Side-chain changes in a minibinder against a Rhodobacterales helix-turn-helix protein

The target is a helix-turn-helix protein from Rhodobacterales, possibly a single domain of it: MRIMGINMKLDDYLKANSISGADFAKTIGVDAATVFRIRTGRVFPHRRTMQAIIIATGGQVSANDLIYVNDETGDQN

The starting design is an 88-residue minibinder: PSPEERRRETAKMIARQYLPALRNMFGKLKRRVERRGYATAADRELAERLVDHFRDAYEWMQELGMPEAEEVRRLLEEAEELARRLRQ

Predicted structure:
């Protein structure tokens, strides 16, 4: 039985599964720069790209991990 | 369930997380601009992106029949007003 509700950032998912950003971009049909911006929290995807990521990761990356801008605290940690 | 039904349920799940994420980011932007007393180019750009995302969320929630669409409509109006003010 798989436990639902495990949330992880896109970057963590890619690292855990040994998937490059470029390969993931090909899988979901976007350019690699888009994946880079999303995994660094600089932008968040609109509905179609968001859905593609959630489906491709089997829900391990959720909307909260994608629509939520990561801490942009360049000041401290 | 059909593929179309699965897409609709996924859409509702995503939309339910979309609103609080957008609301939180909008709140951070408003507080940051207020604290600073001015807006940077990045702040203005984020405001414009938030308008686009609130509009996307509003249309989506209306398509899905979600009552949360009303709150998003109000947030969209607020974000549009902020974006206009920051362009000045």

All structures and binding effects described here are predicted by computation, and none has been measured.

The first variant is L22A+E59N. Leu22, in the binder's first helix, rests against target Phe44 and Ile67, while Glu59, in the second helix, grazes target Arg47. If these mutations go ahead, the starting design is predicted to remain by far the better binder, so it stays as the working design. The variant cannot be placed reliably on the target. Alanine may be too short to fill the hydrophobic space that leucine occupies.

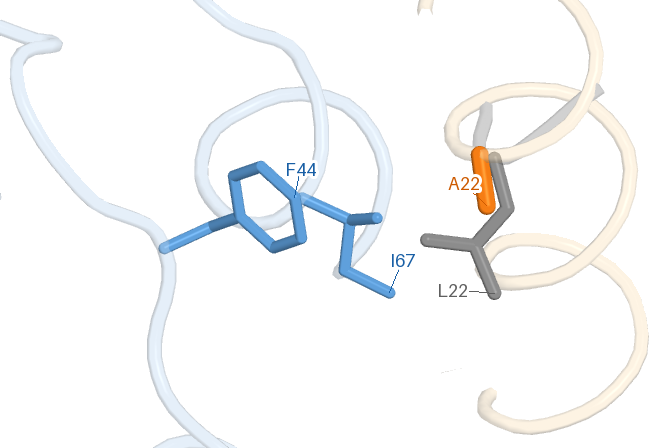
L22A is laid onto the earlier pose beside target Phe44 and Ile67, with the old side chain gray, the new one orange and target residues blue. These views use one predicted model apiece and draw its polar contacts as dashes; a bond that most other predictions lack is treated as absent in the text.

L22E+N24G+L50M changes the same leucine, along with binder Asn24, which has no steady partner, and binder Leu50, which brushes target Phe44. This variant is expected to lose affinity and is set aside. Its bound position is uncertain, but a charge would plausibly be costly to bury against target Phe44 and Ile67.

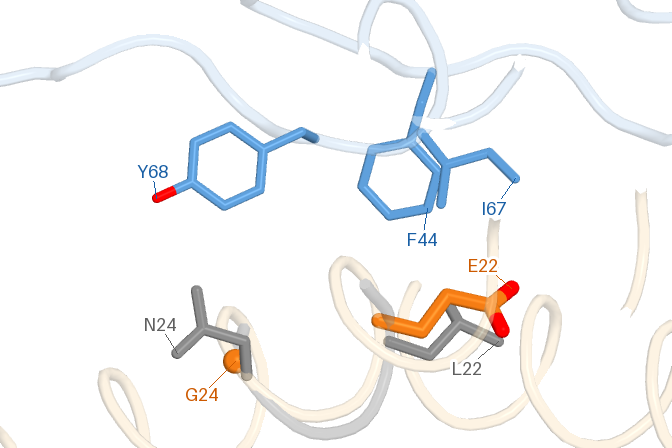
L22E and N24G are overlaid on the earlier pose near target Phe44, Ile67 and Tyr68.

M25I+D56I alters both helices. Binder Met25 lies against target Phe44 and Val69, and binder Asp56 meets target His46 and forms a salt bridge with Arg47. Modelled against the target, the variant shows a large loss in affinity. No dependable complex emerges. Isoleucine cannot pair with arginine as aspartate does, though the effect of that change cannot be separated from M25I.

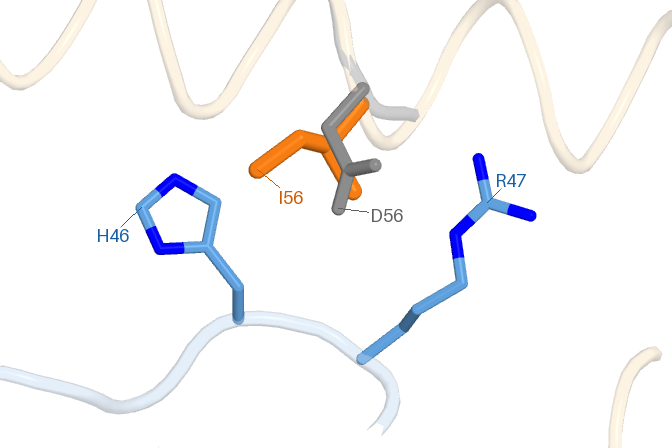
D56I is laid onto the earlier pose beside target His46 and Arg47.

A11L+E63Q enlarges binder Ala11, which just reaches target Gln51, and neutralizes binder Glu63, a salt-bridge partner of target Arg47. The predicted outcome is a loss of binding. With no reliable structure to inspect, crowding by leucine and removal of the charge pair are both possible causes.

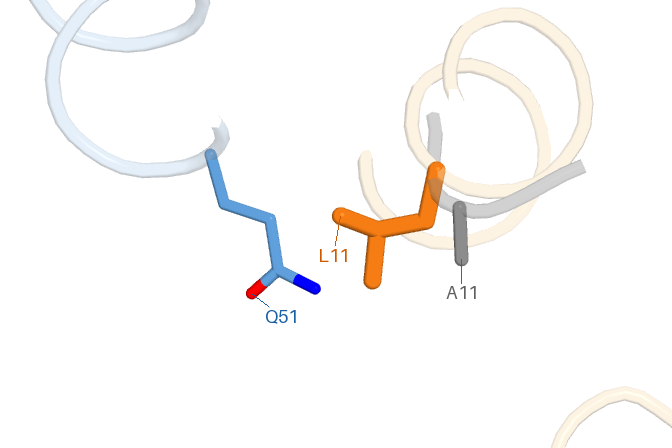
A11L is shown with target Gln51.

I14T+L22V+L50V shortens three hydrophobic side chains. Binder Ile14 sits against target Met50, Gln51 and Ile54, while the two binder leucines lie by target Phe44, with Leu22 also reaching target Ile67. By prediction, the variant probably binds far less strongly. It finds no well-defined position, perhaps because the smaller residues leave gaps along the target's nonpolar surface.

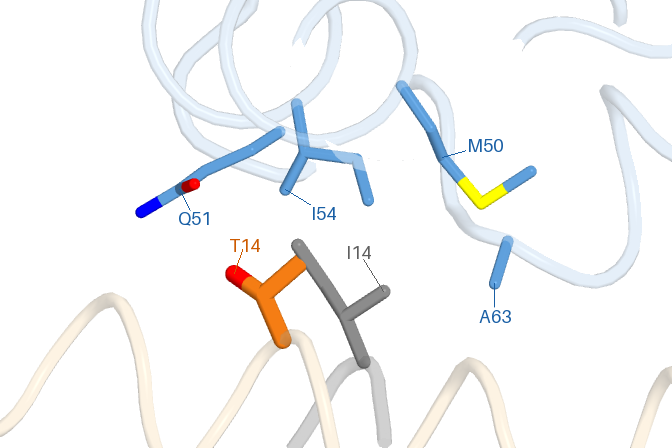
I14T appears with target Met50, Gln51, Ile54 and Ala63.

P20N+M25V, again made from the starting design, replaces binder Pro20, which has no steady contact, and Met25, the neighbor of target Phe44 and Val69. When these mutations are applied, predicted binding strengthens greatly, and the variant becomes the working design.

Binder Val25 now nestles against target Phe44, Ile67 and Tyr68. Target Asn64 gains a contact with binder Ala21 and a faint one with Asn20. Compact valine may fit this hydrophobic patch better than long, flexible methionine. Removing proline, which cannot donate a backbone hydrogen bond, may also regularize the first helix. Either mutation, or both, could be responsible.

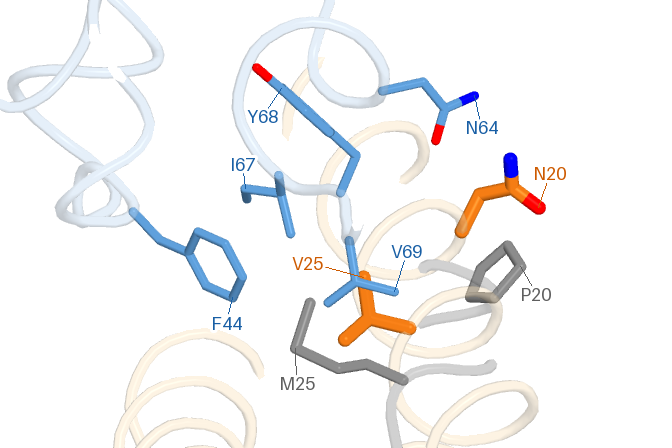
M25V and P20N are shown with target Phe44, Asn64, Ile67, Tyr68 and Val69.

In A21V+R35G+E63A, binder Ala21 starts out tucked against target Ala63, Asn64 and Ile67. Binder Arg35 has no regular partner, and binder Glu63 pairs with target Arg47. With these changes, the working design is expected to be much the better binder. The variant has no trustworthy bound arrangement. Branched valine may crowd a close approach between the chains, while E63A removes a favorable charge.

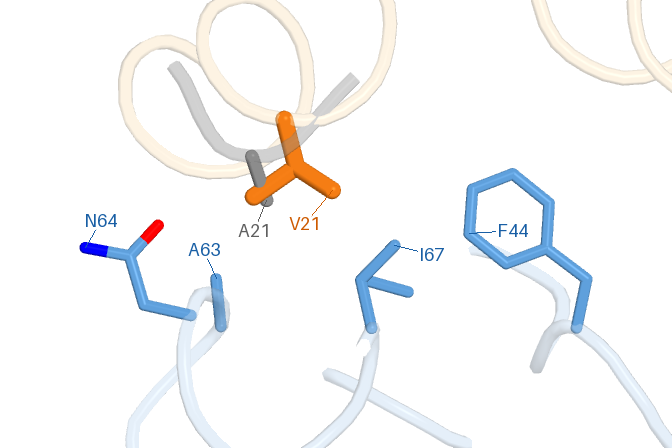
A21V is drawn with target Phe44, Ala63, Asn64 and Ile67.

A21M+E59Y changes that alanine again and replaces binder Glu59, which in the working design forms a salt bridge with target Arg47. The variant is predicted to lose a great deal of affinity, and its placement is unresolved. As before, added bulk at position 21 comes with the loss of an acid, so neither can be blamed alone.

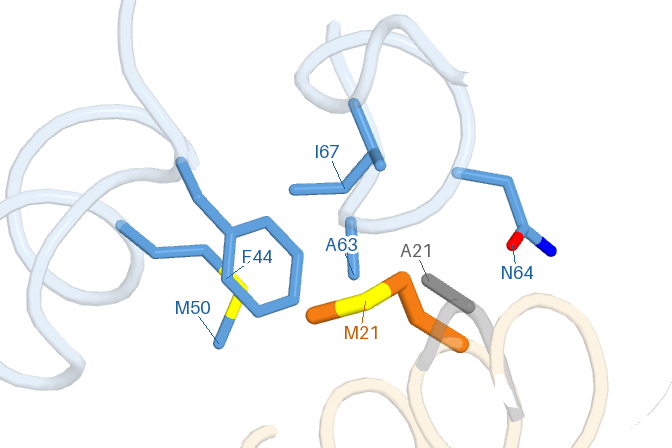
A21M is shown among target Phe44, Met50, Ala63, Asn64 and Ile67.

I14T+L22V+R49Y acts on binder Ile14, now against target Gln51, Ile54 and Ile55, binder Leu22, against target Ile67, and binder Arg49, against target Phe44. Assessed against the target, it gives a large computed loss in affinity and no reliable complex. Both variants containing I14T+L22V fare very poorly, which suggests that at least one of these positions needs its full hydrophobic bulk.

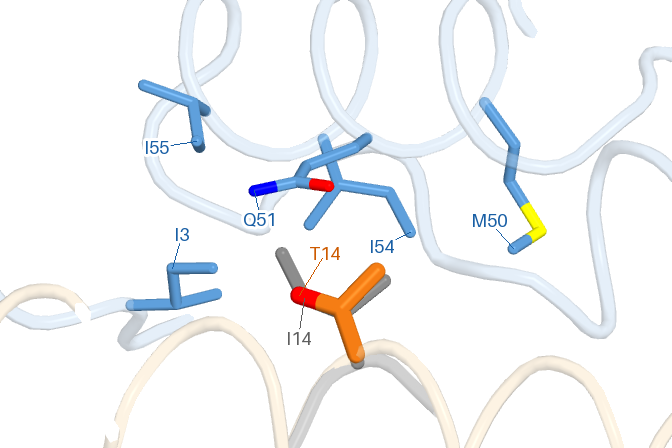
I14T is overlaid on the earlier pose with target Ile3, Met50, Gln51, Ile54 and Ile55.

D52N+D56L+W60E alters one face of the second helix. Binder Asp52 skims target His46. Binder Asp56 touches target His46 and Arg47, holding the latter by a salt bridge and a hydrogen bond to its backbone, and binder Trp60 covers target Arg47 and Gln51. The modelled outcome is a large loss of binding.

The binder shifts, Asn52 has no steady contact, and Leu56 keeps only target His46. Binder Glu60 forms a salt bridge with target Arg47, but Glu63 loses its own, and binder Gln17 loses a hydrogen bond to the backbone of target Ala63. A new charge pair apparently cannot make up for the packing and hydrogen bonds given away.

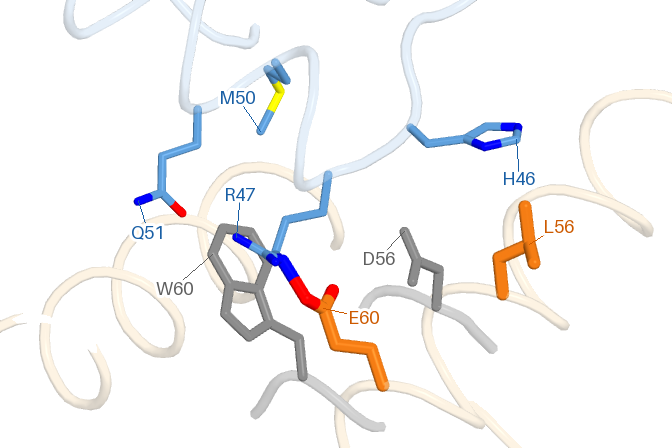
W60E and D56L appear with target His46, Arg47, Met50 and Gln51.

T10M+K28R+Y58K replaces binder Thr10, which lightly touches target Ile55, binder Lys28, which leans on target Val69, and binder Tyr58, which has no steady contact. The calculation suggests that this variant binds less strongly. Met10 and Arg28 keep the same partners, while binder Ile14 loses target Ile55. These small differences do not clearly explain the result.

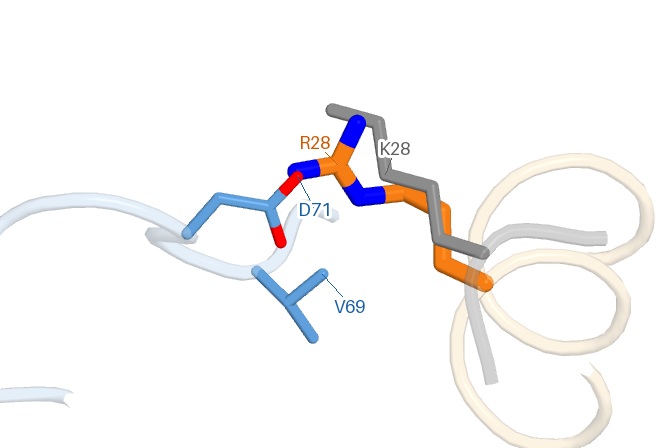
K28R is shown with target Val69 and Asp71.

R49E+D56E reverses the charge of binder Arg49, beside target Phe44, and lengthens binder Asp56, beside target His46 and Arg47. When both are applied, predicted binding stays about the same, and the working design is retained.

Binder Glu49 still lies against target Phe44 and adds a hydrogen bond to its backbone. Binder Glu56 gives up the salt bridge, but keeps the bond to the backbone of target Arg47 and gains one to His46. The gains and losses may roughly cancel.

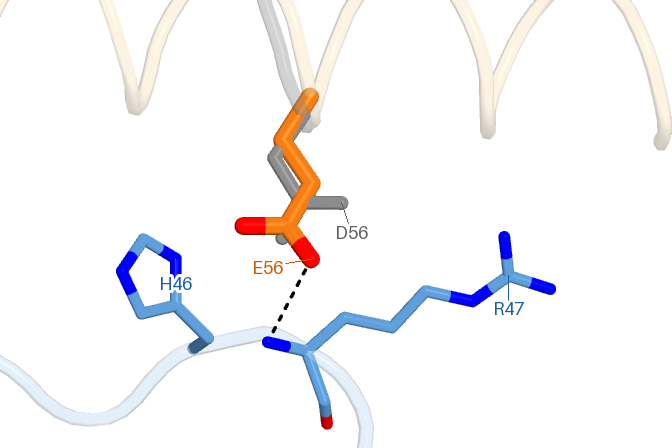
D56E is drawn beside target His46 and Arg47.

V25L+R31Y+D56E repeats the longer acid, enlarges binder Val25 against target Phe44, Ile67 and Tyr68, and replaces binder Arg31, which lacks a steady partner. If these mutations are made, the working design is predicted to remain the better binder. Leu25 trades target Ile67 for Val69, and binder Lys28 loses its contact with that valine. Since D56E is tolerated alongside R49E, leucine's fit is a reasonable suspect, though it is not tested alone.

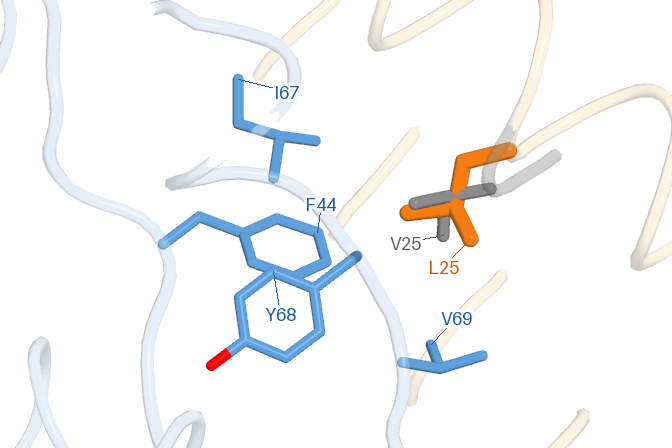
V25L appears with target Phe44, Ile67, Tyr68 and Val69.

R35K+D52S+D56H changes the binder's noncontacting Arg35 and both of its aspartates near target His46. The variant is expected to lose affinity. Binder Ser52 remains marginal, and His56 keeps the packing and the backbone hydrogen bond at target Arg47 but not the salt bridge. Binder Gln17 also loses its bond to target Ala63. Less negative charge facing the arginine may contribute to the decline.

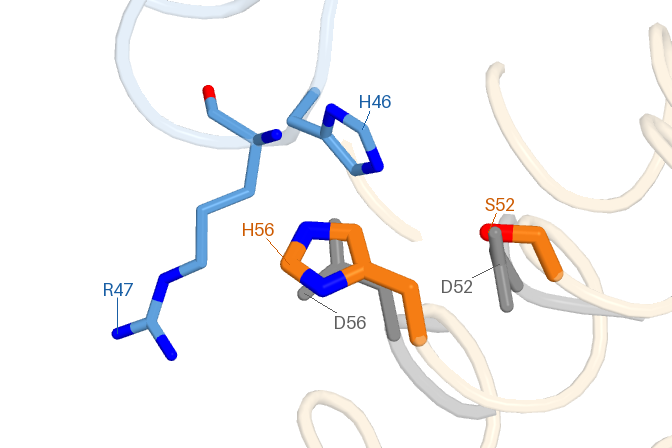
D56H and D52S are shown with target His46 and Arg47.

A21T+R35L+D56Y enlarges binder Ala21, against target Ala63, Asn64 and Ile67, and binder Asp56, against target His46 and Arg47, and again replaces Arg35. Modelled with the target, it shows a steep drop in affinity. No convincing complex is available, but the result fits both a shortage of room at position 21 and a preference for an acid at position 56.

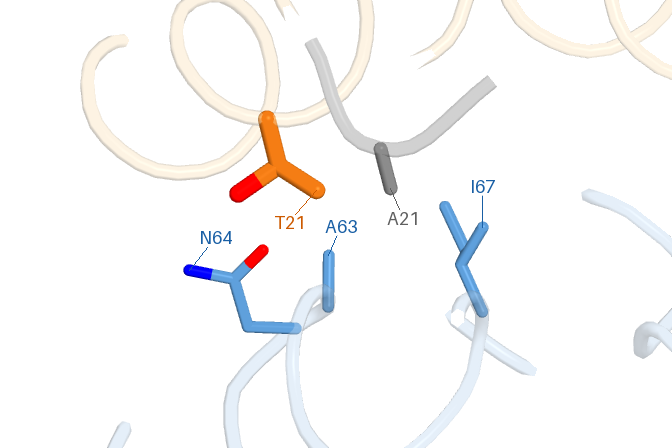
A21T is drawn with target Ala63, Asn64 and Ile67.

N24H+R35L involves binder Asn24, now in faint contact with target Asn64, and binder Arg35, which has no steady contact. The computed outcome is a loss of binding. Neither new side chain engages the target consistently, and binder Val25 even gains target Val69, so the contacts leave this loss unexplained.

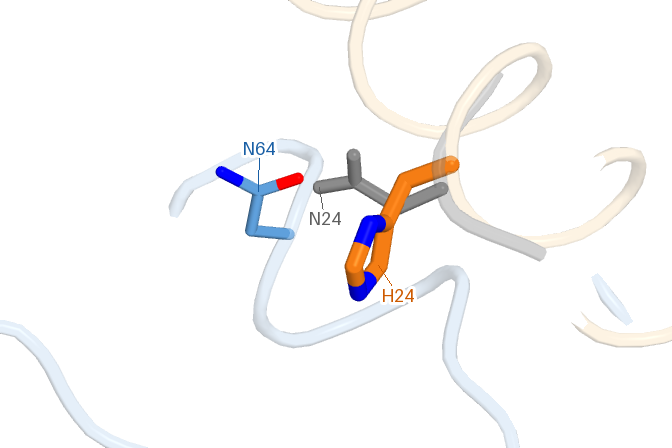
N24H is shown near target Asn64.

T10W+R31H+R49I replaces binder Thr10, at the edge of target Ile55, the noncontacting binder Arg31, and binder Arg49, against target Phe44. This variant is predicted to bind more strongly and becomes the working design.

Binder Ile49 stays against target Phe44, a natural partner for a hydrophobic residue, while Trp10 only grazes target Ile54 and Gly58. Yet binder Leu22 loses target Ile67, and binder Asp56 loses its packing and salt bridge with target Arg47. The contacts offer no clear reason for the gain.

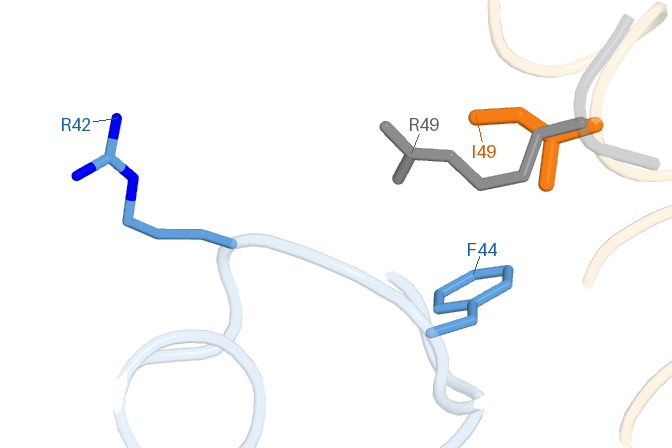
R49I appears with target Arg42 and Phe44.

W10T+I49R+V72A returns binder Trp10, near target Ile54 and Gly58, and binder Ile49, on target Phe44, to their earlier identities. It also trims Val72 in the binder's third helix, which has no steady target contact. When these mutations are applied, binding is expected to strengthen, and the variant becomes the working design.

Binder Thr10 now rests on target Ile55, and Arg49 lies against target Phe44 while hydrogen bonding to the backbone of target Arg42. Binder Leu22 regains target Ile67, and target His46 gains packing from binder Tyr18 and a hydrogen bond from binder Asp52. Only R31H+V72A separates this design from the P20N+M25V variant. Neither position contacts the target steadily, so their joint benefit is presumably indirect, perhaps through how the helices settle together.

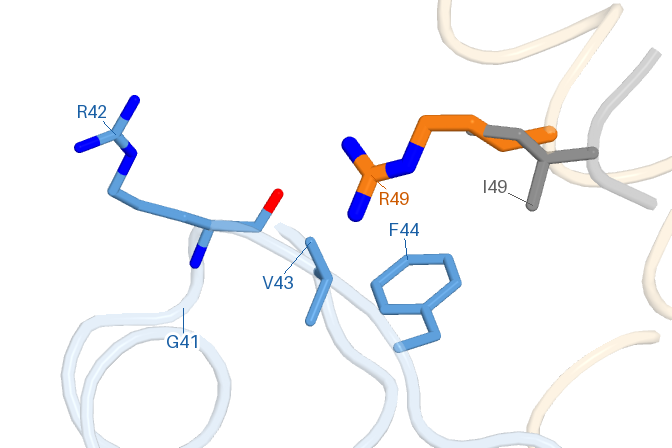
I49R is shown with target Gly41, Arg42, Val43 and Phe44.

The best design overall carries P20N+M25V+R31H+V72A and is predicted to bind far better than the start: PSPEERRRETAKMIARQYLNALRNVFGKLKHRVERRGYATAADRELAERLVDHFRDAYEWMQELGMPEAEEARRLLEEAEELARRLRQ

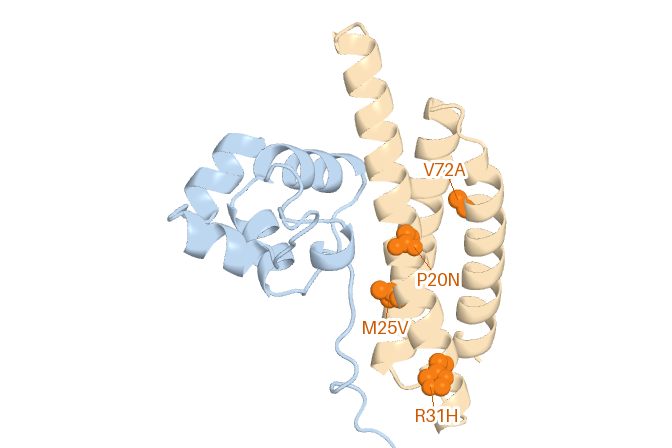
The whole final complex shows the target in pale blue and the binder in pale orange, with side chains that differ from the start as orange spheres.

The predictions favor a first helix that fits closely along the target's hydrophobic surface. Binder Ile14 covers target Ile54 and Ile55, while binder Tyr18, Ala21, Leu22 and Val25 gather around target Ile67, and binder Gln17 bonds to the backbone of target Ala63. Positions 14 and 22 appear to need substantial nonpolar side chains, position 21 a very small one, and position 25 does best as valine, introduced together with asparagine in place of Pro20.

On the second helix, the predictions favor acids at binder positions 56, 59 and 63 around target Arg47, with binder Trp60 lying against it. Aspartate suits position 56, and glutamate can be tolerated. Binder Arg49 and His53 both combine packing on target Phe44 with hydrogen bonds to the target's loop backbone, although isoleucine is also accommodated at 49.

Because the mutations come in groups, these preferences are inferences. Taken together, the predictions argue against enlarging binder Ala21, shrinking Ile14 and Leu22 or making them polar, and stripping away the acids and tryptophan that face target Arg47.